Q: The target is a transient receptor ion channel domain-containing protein from Neoptera: MADEKKHLDGVGLQIEGPGISFKRPVEMPNLPKSLSLEEKKYLLAVERGDAANVRRILQRAHRRHNIDMNCADSLGRGALVLAIEGENLEMVELLVVMGVETRDALLHAINSEFVEAVELLNYK

The starting minibinder is: SAREDLIEAQRLLDRLMRVYEENPYVPPEDREILRRSMRLLVRAMRAVRAAARAGDEEELREIAGALRRARERAAPRLRRIVRDAEERARQ

The predicted pose of the binder on its target:
């Protein structure tokens, strides 16, 4: 069964398969963005609770703009999510102070019932 | 809807508070569960209301879902704590 009939100049497919960048990498659940070596080190330090190293990495990143502090691992977890999953309130606070984006973290903190993180992230 | 989620969460919160006030002799670990449940619901309800005021429909939907799931996890914990307290009172 050949279901693939993409053709469309205004014909069928508009947005056809291959070019379907729509099933495309950006939204494919199993193909996260590549992390640089420094971004991998950063997320690993967060996961290990190494606050001194995370602070050092992020201070350097503020000066050099060499990593995306909002990067995510292959499961889509950013630094704050990793800190919340590790129940590491000190790390959550450090990441917030260093300016990591917090939107998705609040949802994760509620789902994880990490009340102290929810309170910190909700602070007005 | 987020409004329904807020109403149901408030209803559970009221019940949690009543159980907490009426049962001072519940074991400390169960009192902590009650207290953390109440804190979580209050804060999640606040987050839902903030998203509604901001008009961010996607965020509202996501956070209201998290509130609903938090409520659904808390209800059986409350039921267990009440059952244990009633059993203890018969002894």
């Amino acid at each position: 069964m050949a279901d693939e009939k993409k053709h469309l100049d205004g014909v069928g497919l508009q947005i056809e398969g291959p070019g379907i960048s729509f099933k495309r990498p950006v939204e494919m659940p199993n193909l996260p963005k590549s992390l640089s070596l420094e971004e991998k080190k950063y997320l690993l330090a967060v996961e290990r609770g190494d606050a001194a190293n995370v602070r050092r990495i992020l201070q350097r990143a503020h000066r050099r703009h060499n990593i995306d502090m909002n990067c995510a691992d292959s499961l889509g977890r950013g630094a704050l999510v990793l800190a919340i999953e590790g129940e590491n309130l000190e790390m959550v606070e450090l990441l917030v102070v260093m300016g990591v984006e917090t939107r998705d973290a609040l949802l994760h903190a509620i789902n994880s019932e990490f009340v102290e993180a929810v309170e910190l992230l909700n602070y007005k | 809807s987020a409004r329904e989620d807020l109403i149901e969460a408030q209803r559970l919160l009221d019940r949690l508070m009543r159980v907490y006030e009426e049962n001072p002799y519940v074991p400390p670990e169960d009192r902590e569960i009650l207290r953390r449940s109440m804190r979580l619901l209050v804060r999640a309800m606040r987050a839902v209301r903030a998203a509604a005021r901001a008009g961010d429909e996607e965020e509202l939907r996501e956070i209201a879902g998290a509130l609903r799931r938090a409520r659904e996890r808390a209800a059986p914990r409350l039921r267990r704590i009440v059952r244990d307290a009633e059993e203890r009172a018969r002894q």

A: All structures and effects here come from computation, not from experiment.

Q: What do the binder mutations R36Y and D56Q do?

A: The binder's Arg36, in helix 2, and Asp56, in a loop, form salt bridges with the target's Glu116 and Arg103, respectively. The design ranks about the same, so the start remains the current lead. Tyr36 lies against target Val115 and hydrogen-bonds to Glu116 and the backbone of Glu113 and Val115. This may offset two losses: Gln56 has no lasting partner, and binder Arg43 loses its salt bridge to target Glu119.

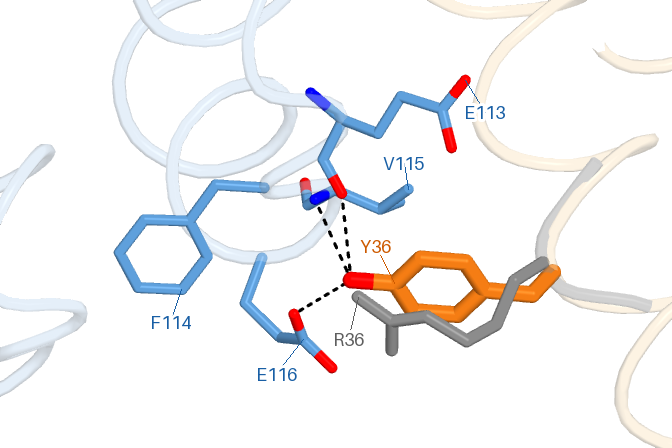
R36Y beside target residues Glu113 to Glu116, with the old side chain gray, the new one orange and the target's residues blue. Here and below, any dashes link polar atoms that lie close in one sampled model; the discussion ignores those that don't recur across predictions.

Q: What about R36K with R73E?

A: Arg36 pairs with target Glu116, while Arg73, in helix 3, pairs with target Glu113 and hydrogen-bonds to the Ile110 backbone. The predicted effect is strongly negative, with no reliable placement of the binder. Charge repulsion between Glu73 and target Glu113 is plausible, though Lys36 may contribute.

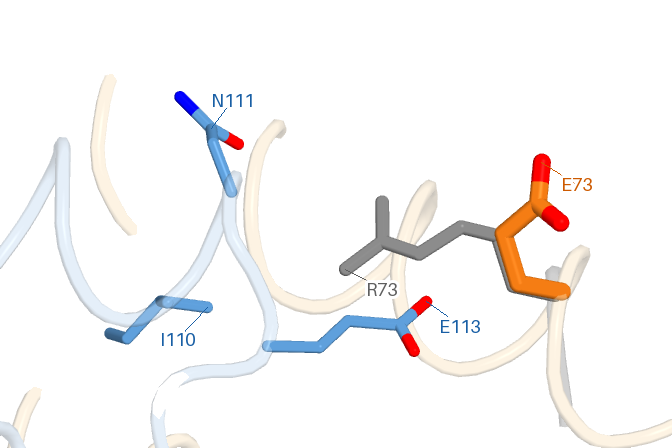
R73E with target Ile110, Asn111 and Glu113.

Q: And I63L alone?

A: Ile63, in helix 3, rests against target Leu106, Leu107 and Ile110. This design ranks far higher and becomes the current lead. Leu63 keeps only Leu107, while binder Arg43 trades its polar bonds for packing against target Asn122. Leucine's shape may suit this hydrophobic patch better, but the contacts don't explain the gain.

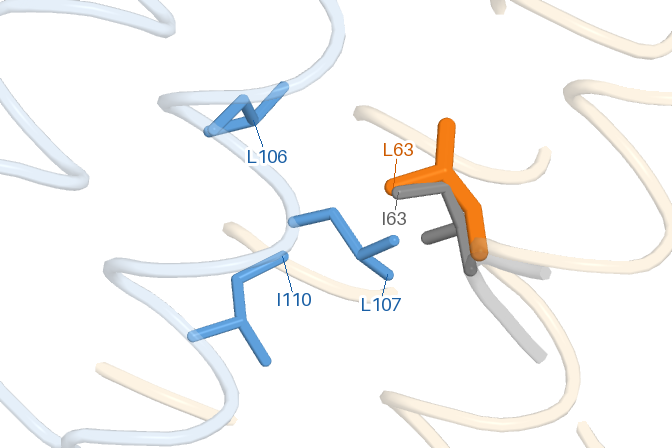
I63L with target Leu106, Leu107 and Ile110.

Q: How do E62D and R73F fare?

A: Glu62, in helix 3, touches target Leu107 near the similarly charged Asp104, and Arg73 holds target Ile110 and Glu113. The design ranks far lower, and its binding mode is uncertain. Phenylalanine cannot form arginine's salt bridge, which may matter, as may aspartate's shorter reach.

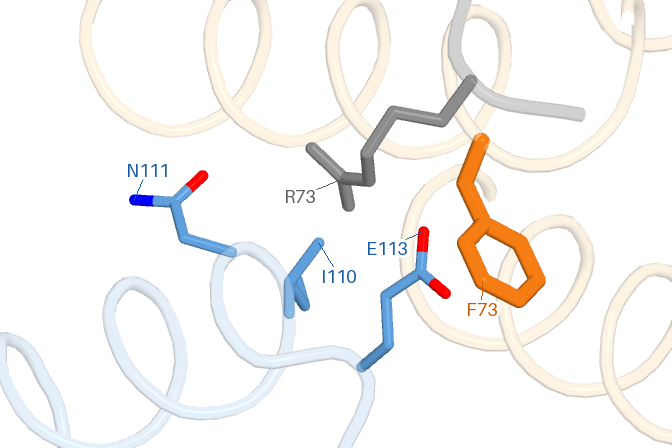
R73F overlaid on the earlier pose, near target Ile110, Asn111 and Glu113.

Q: What happens with E59M and A66G?

A: In helix 3, Glu59 leans on target Arg103, and Ala66 on target Ile110. The predicted effect is positive, and both mutations join the current lead. Met59 touches target Arg103 and Tyr123, while Gly66 only grazes Leu107, Ile110 and Asn111. Binder Ala50, Ala51 and Ala54 also reach Tyr123, though some packing on target Asn122 and Leu107 goes. Either the hydrophobic methionine or the room left by glycine could let the helices settle better.

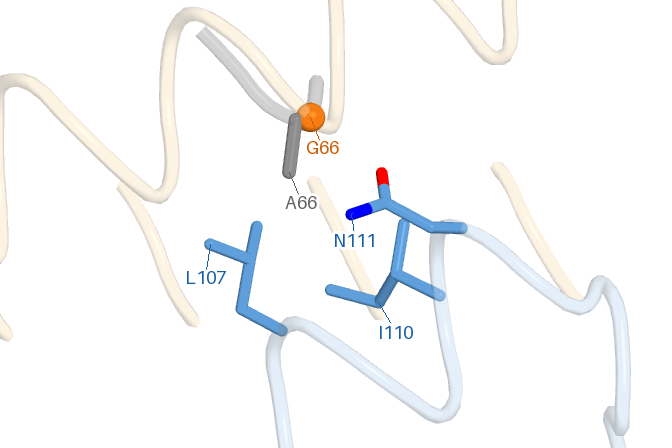
A66G with target Leu107, Ile110 and Asn111.

Q: What about L40H and A54W?

A: In helix 2, Leu40 sits against target Ile110, Glu113 and Val115, and Ala54 against Tyr123. The pair ranks far lower, giving no dependable complex. Histidine may be too polar for that patch, or tryptophan too large for alanine's space.

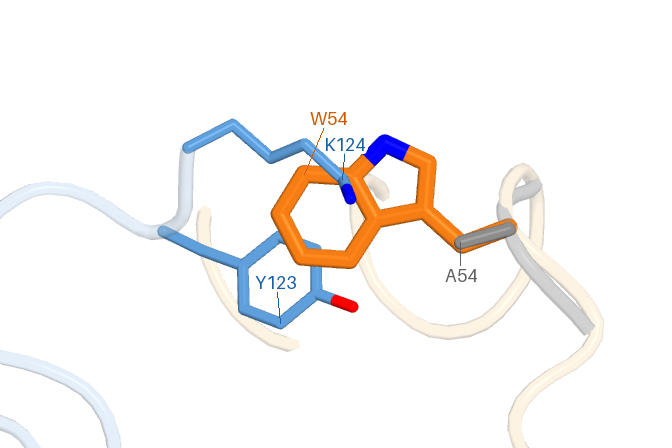
A54W overlaid on the earlier pose, near target Tyr123 and Lys124.

Q: And A44L with R69L?

A: Ala44, in helix 2, touches target Ile110, and Arg69, in helix 3, hydrogen-bonds to target Asn111. The predicted effect is strongly negative, leaving the binder's position unresolved. Leu44 may crowd Ile110, though this design cannot separate the mutations.

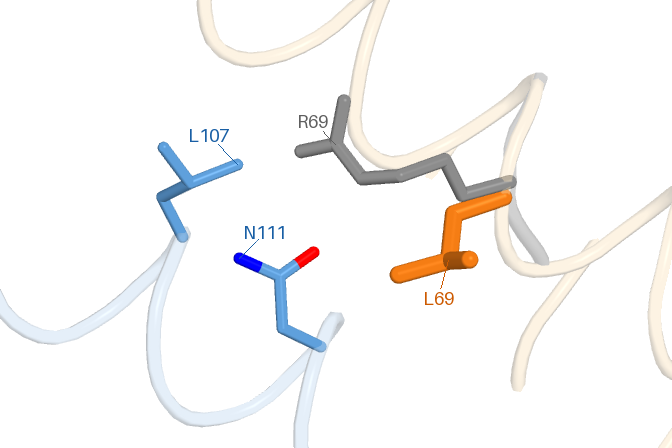
R69L overlaid on the earlier pose, near target Leu107 and Asn111.

Q: How does R36Y do alongside R69A?

A: Arg36 contacts target Val115 and Glu116, and Arg69 bonds to target Asn111. The design ranks far lower, with no trustworthy arrangement to inspect. Tyr36 is tolerated in the earlier pairing, so Ala69 or the changed background may be responsible.

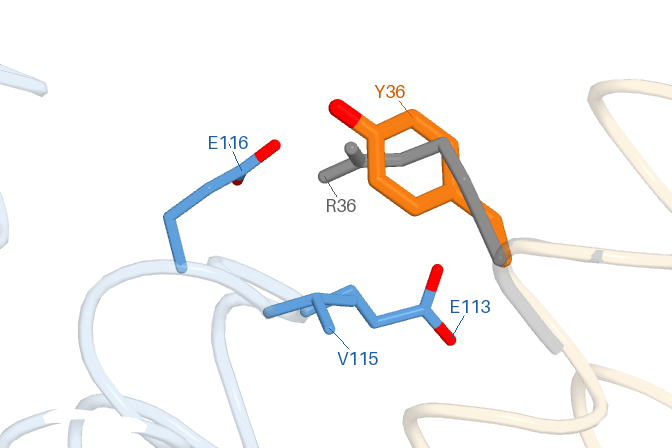
R36Y overlaid on the earlier pose, near target Glu113, Val115 and Glu116.

Q: What do A54Y and M59W do?

A: Ala54 and Met59 both meet target Tyr123, and Met59 also meets Arg103. A large negative effect is predicted. The binder sits differently, with Tyr54 just brushing target Pro29 and Trp59 target Arg24. The two rings together are probably too bulky for the original site.

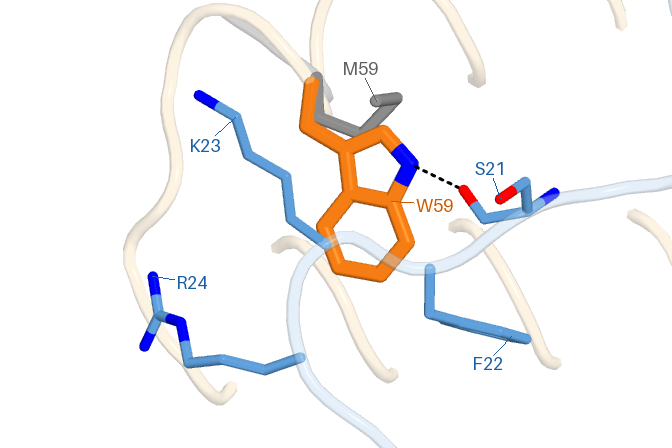
M59W near target Ser21 to Arg24, with the old binder laid onto the variant's pose.

Q: And R73H by itself?

A: Arg73 packs and pairs with target Glu113 and bonds to the Ile110 backbone. Histidine ranks far lower, and no clear docking emerges. This single mutation isolates the position: histidine, shorter and mostly neutral, probably cannot reproduce arginine's reach and bonding.

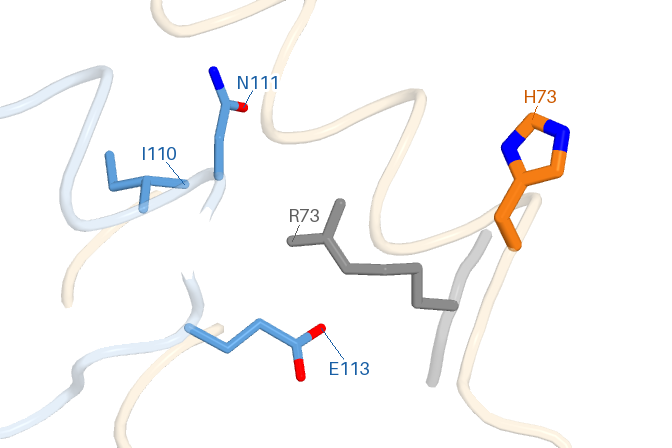
R73H overlaid on the earlier pose, near target Ile110, Asn111 and Glu113.

Q: What about A44F with A51M?

A: These helix 2 alanines touch target Ile110 and Tyr123, respectively. The predicted effect is strongly negative, without a reliable bound structure. Either larger side chain could wedge the surfaces apart.

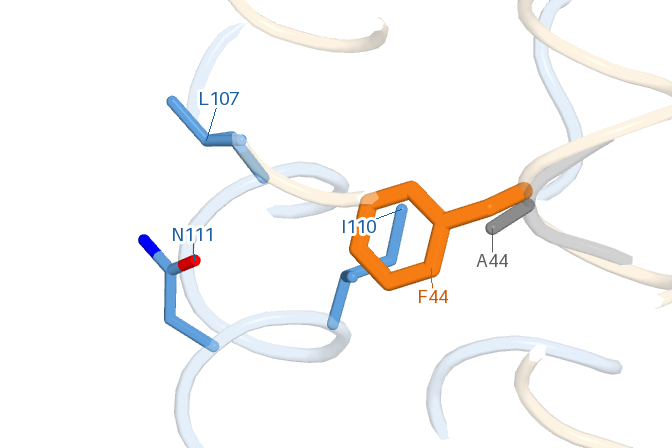
A44F overlaid on the earlier pose, near target Leu107, Ile110 and Asn111.

Q: How do R11E and R43G fare?

A: Arg11, in helix 1, has no stable target contact, while Arg43, in helix 2, lies across target Val118 and Glu119. The design ranks higher and becomes the current lead. Glu11 also lacks a partner, but Gly43 makes a backbone hydrogen bond with target Asn122. Binder Ala47 gains target Leu106, as Ala50, Ala51 and Ala54 leave Tyr123. Removing the long side chain may allow a closer approach, although R11E could also contribute.

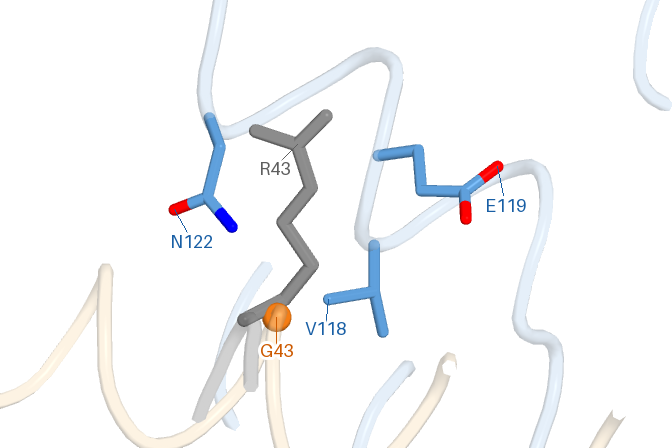
R43G with target Val118, Glu119 and Asn122.

Q: What does R69L do alone?

A: Arg69 still hydrogen-bonds to target Asn111. The predicted effect is roughly neutral, so the current lead stays. Leu69 only skims Asn111, and binder Arg73 moves from target Ile110 and Glu113 to the Asn111 backbone, perhaps compensating. This points toward A44L in the earlier pair, though the background differs.

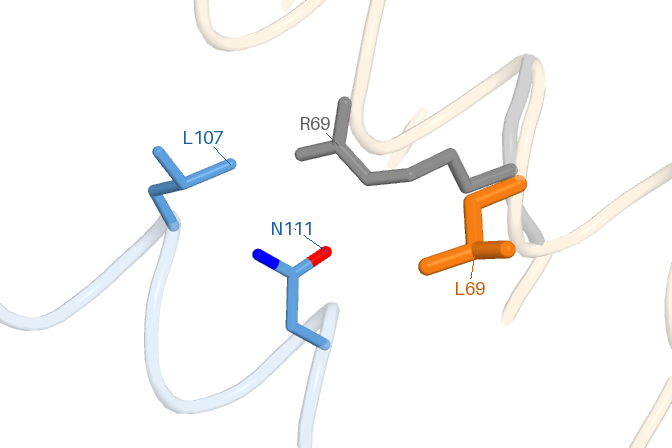
R69L with target Leu107 and Asn111.

Q: And R39I with A47N?

A: In helix 2, Arg39 touches target Val115 and forms salt bridges with Glu116 and Glu119, while Ala47 meets Leu106. This design ranks far lower. The binder shifts, with Ile39 against target Val115, Val118 and Glu119, Asn47 still on Leu106, and Gly43's hydrogen bond gone. Lost charge pairing could explain it, as could a polar asparagine against leucine.

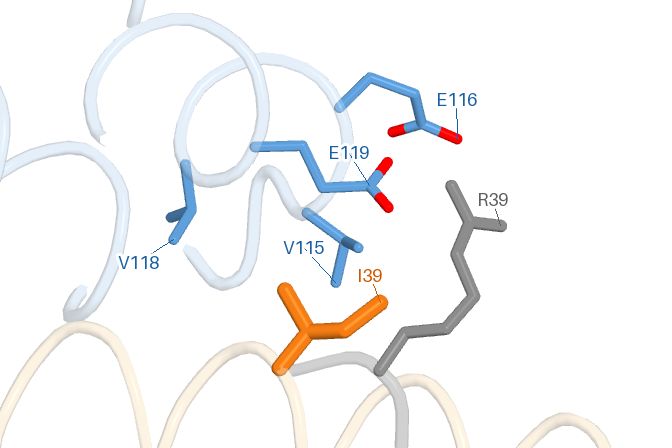
R39I with target Val115, Glu116, Val118 and Glu119.

Q: What about R39H with L63W?

A: Arg39 bridges those same target glutamates, and Leu63 rests on target Leu107. The effect is predicted to be strongly negative. His39 touches target Val115 and hydrogen-bonds to Glu119 but forms no salt bridges. Trp63 spreads over target Arg103, Leu106 and Leu107, while binder Gly43 and Ala47 lose their contacts. The missing charge or the added bulk may be the cause.

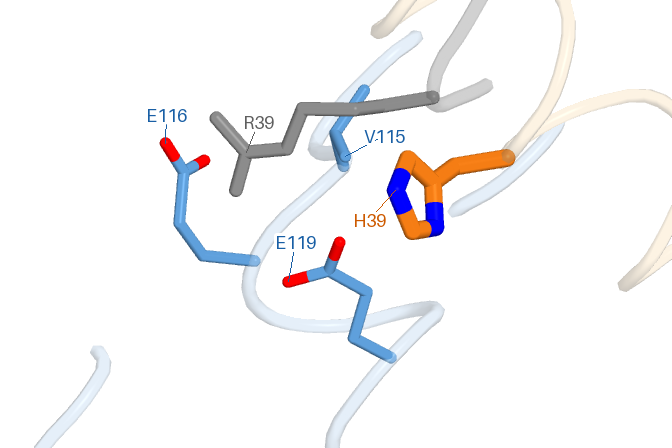
R39H with target Val115, Glu116 and Glu119.

Q: How do A44F and R77K do?

A: Ala44 touches target Ile110, and Arg77, in helix 3, pairs with target Glu113. The design ranks far lower and cannot be placed with confidence. Lysine keeps the charge, so crowding by Phe44 seems likelier. Every design enlarging Ala44 falls sharply, though each carries another mutation.

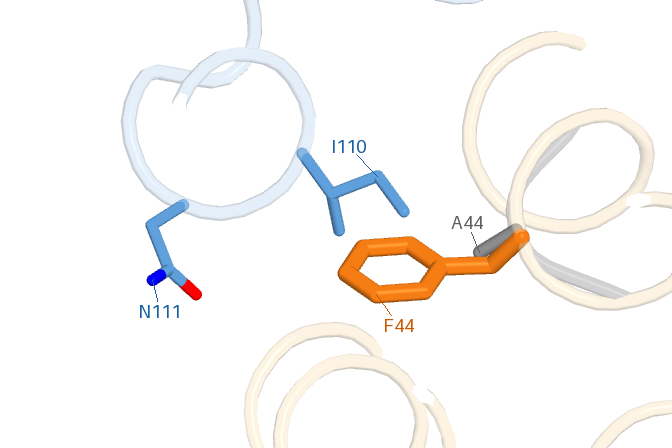
A44F overlaid on the earlier pose, near target Ile110 and Asn111.

Q: Which design is best overall?

A: The one carrying R11E, R43G, E59M, I63L and A66G ranks far higher than the start and has a confidently predicted interface: SAREDLIEAQELLDRLMRVYEENPYVPPEDREILRRSMRLLVGAMRAVRAAARAGDEEMLRELAGGLRRARERAAPRLRRIVRDAEERARQ

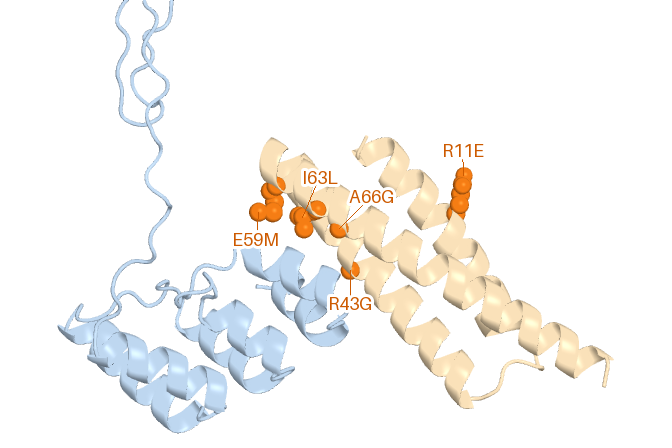
The whole complex, with the target pale blue, the binder pale orange and side chains that differ from the start as orange spheres.

Q: What does this target want from a binder?

A: The predictions favor a close-fitting face on helices 2 and 3, edged with complementary charges. Binder Arg36 and Arg39 meet target Glu116, with Arg39 also reaching Glu119. Binder Arg73 and Arg77 meet target Glu113, and Asp56 pairs with target Arg103. Among these, arginine at 73 has the most direct support, whereas nearby position 69 tolerates leucine.

Between the charges, the predictions favor moderate hydrophobic side chains: Leu40 on target Val115, Met59 along target Arg103 and, most clearly, Leu63 on target Leu107. They also favor small residues at binder positions 43, 44, 47 and 66, though that evidence comes from paired mutations. With the same caution, they argue against bulk at 44, large rings at 54, 59 or 63, and giving up the positive charge at 39.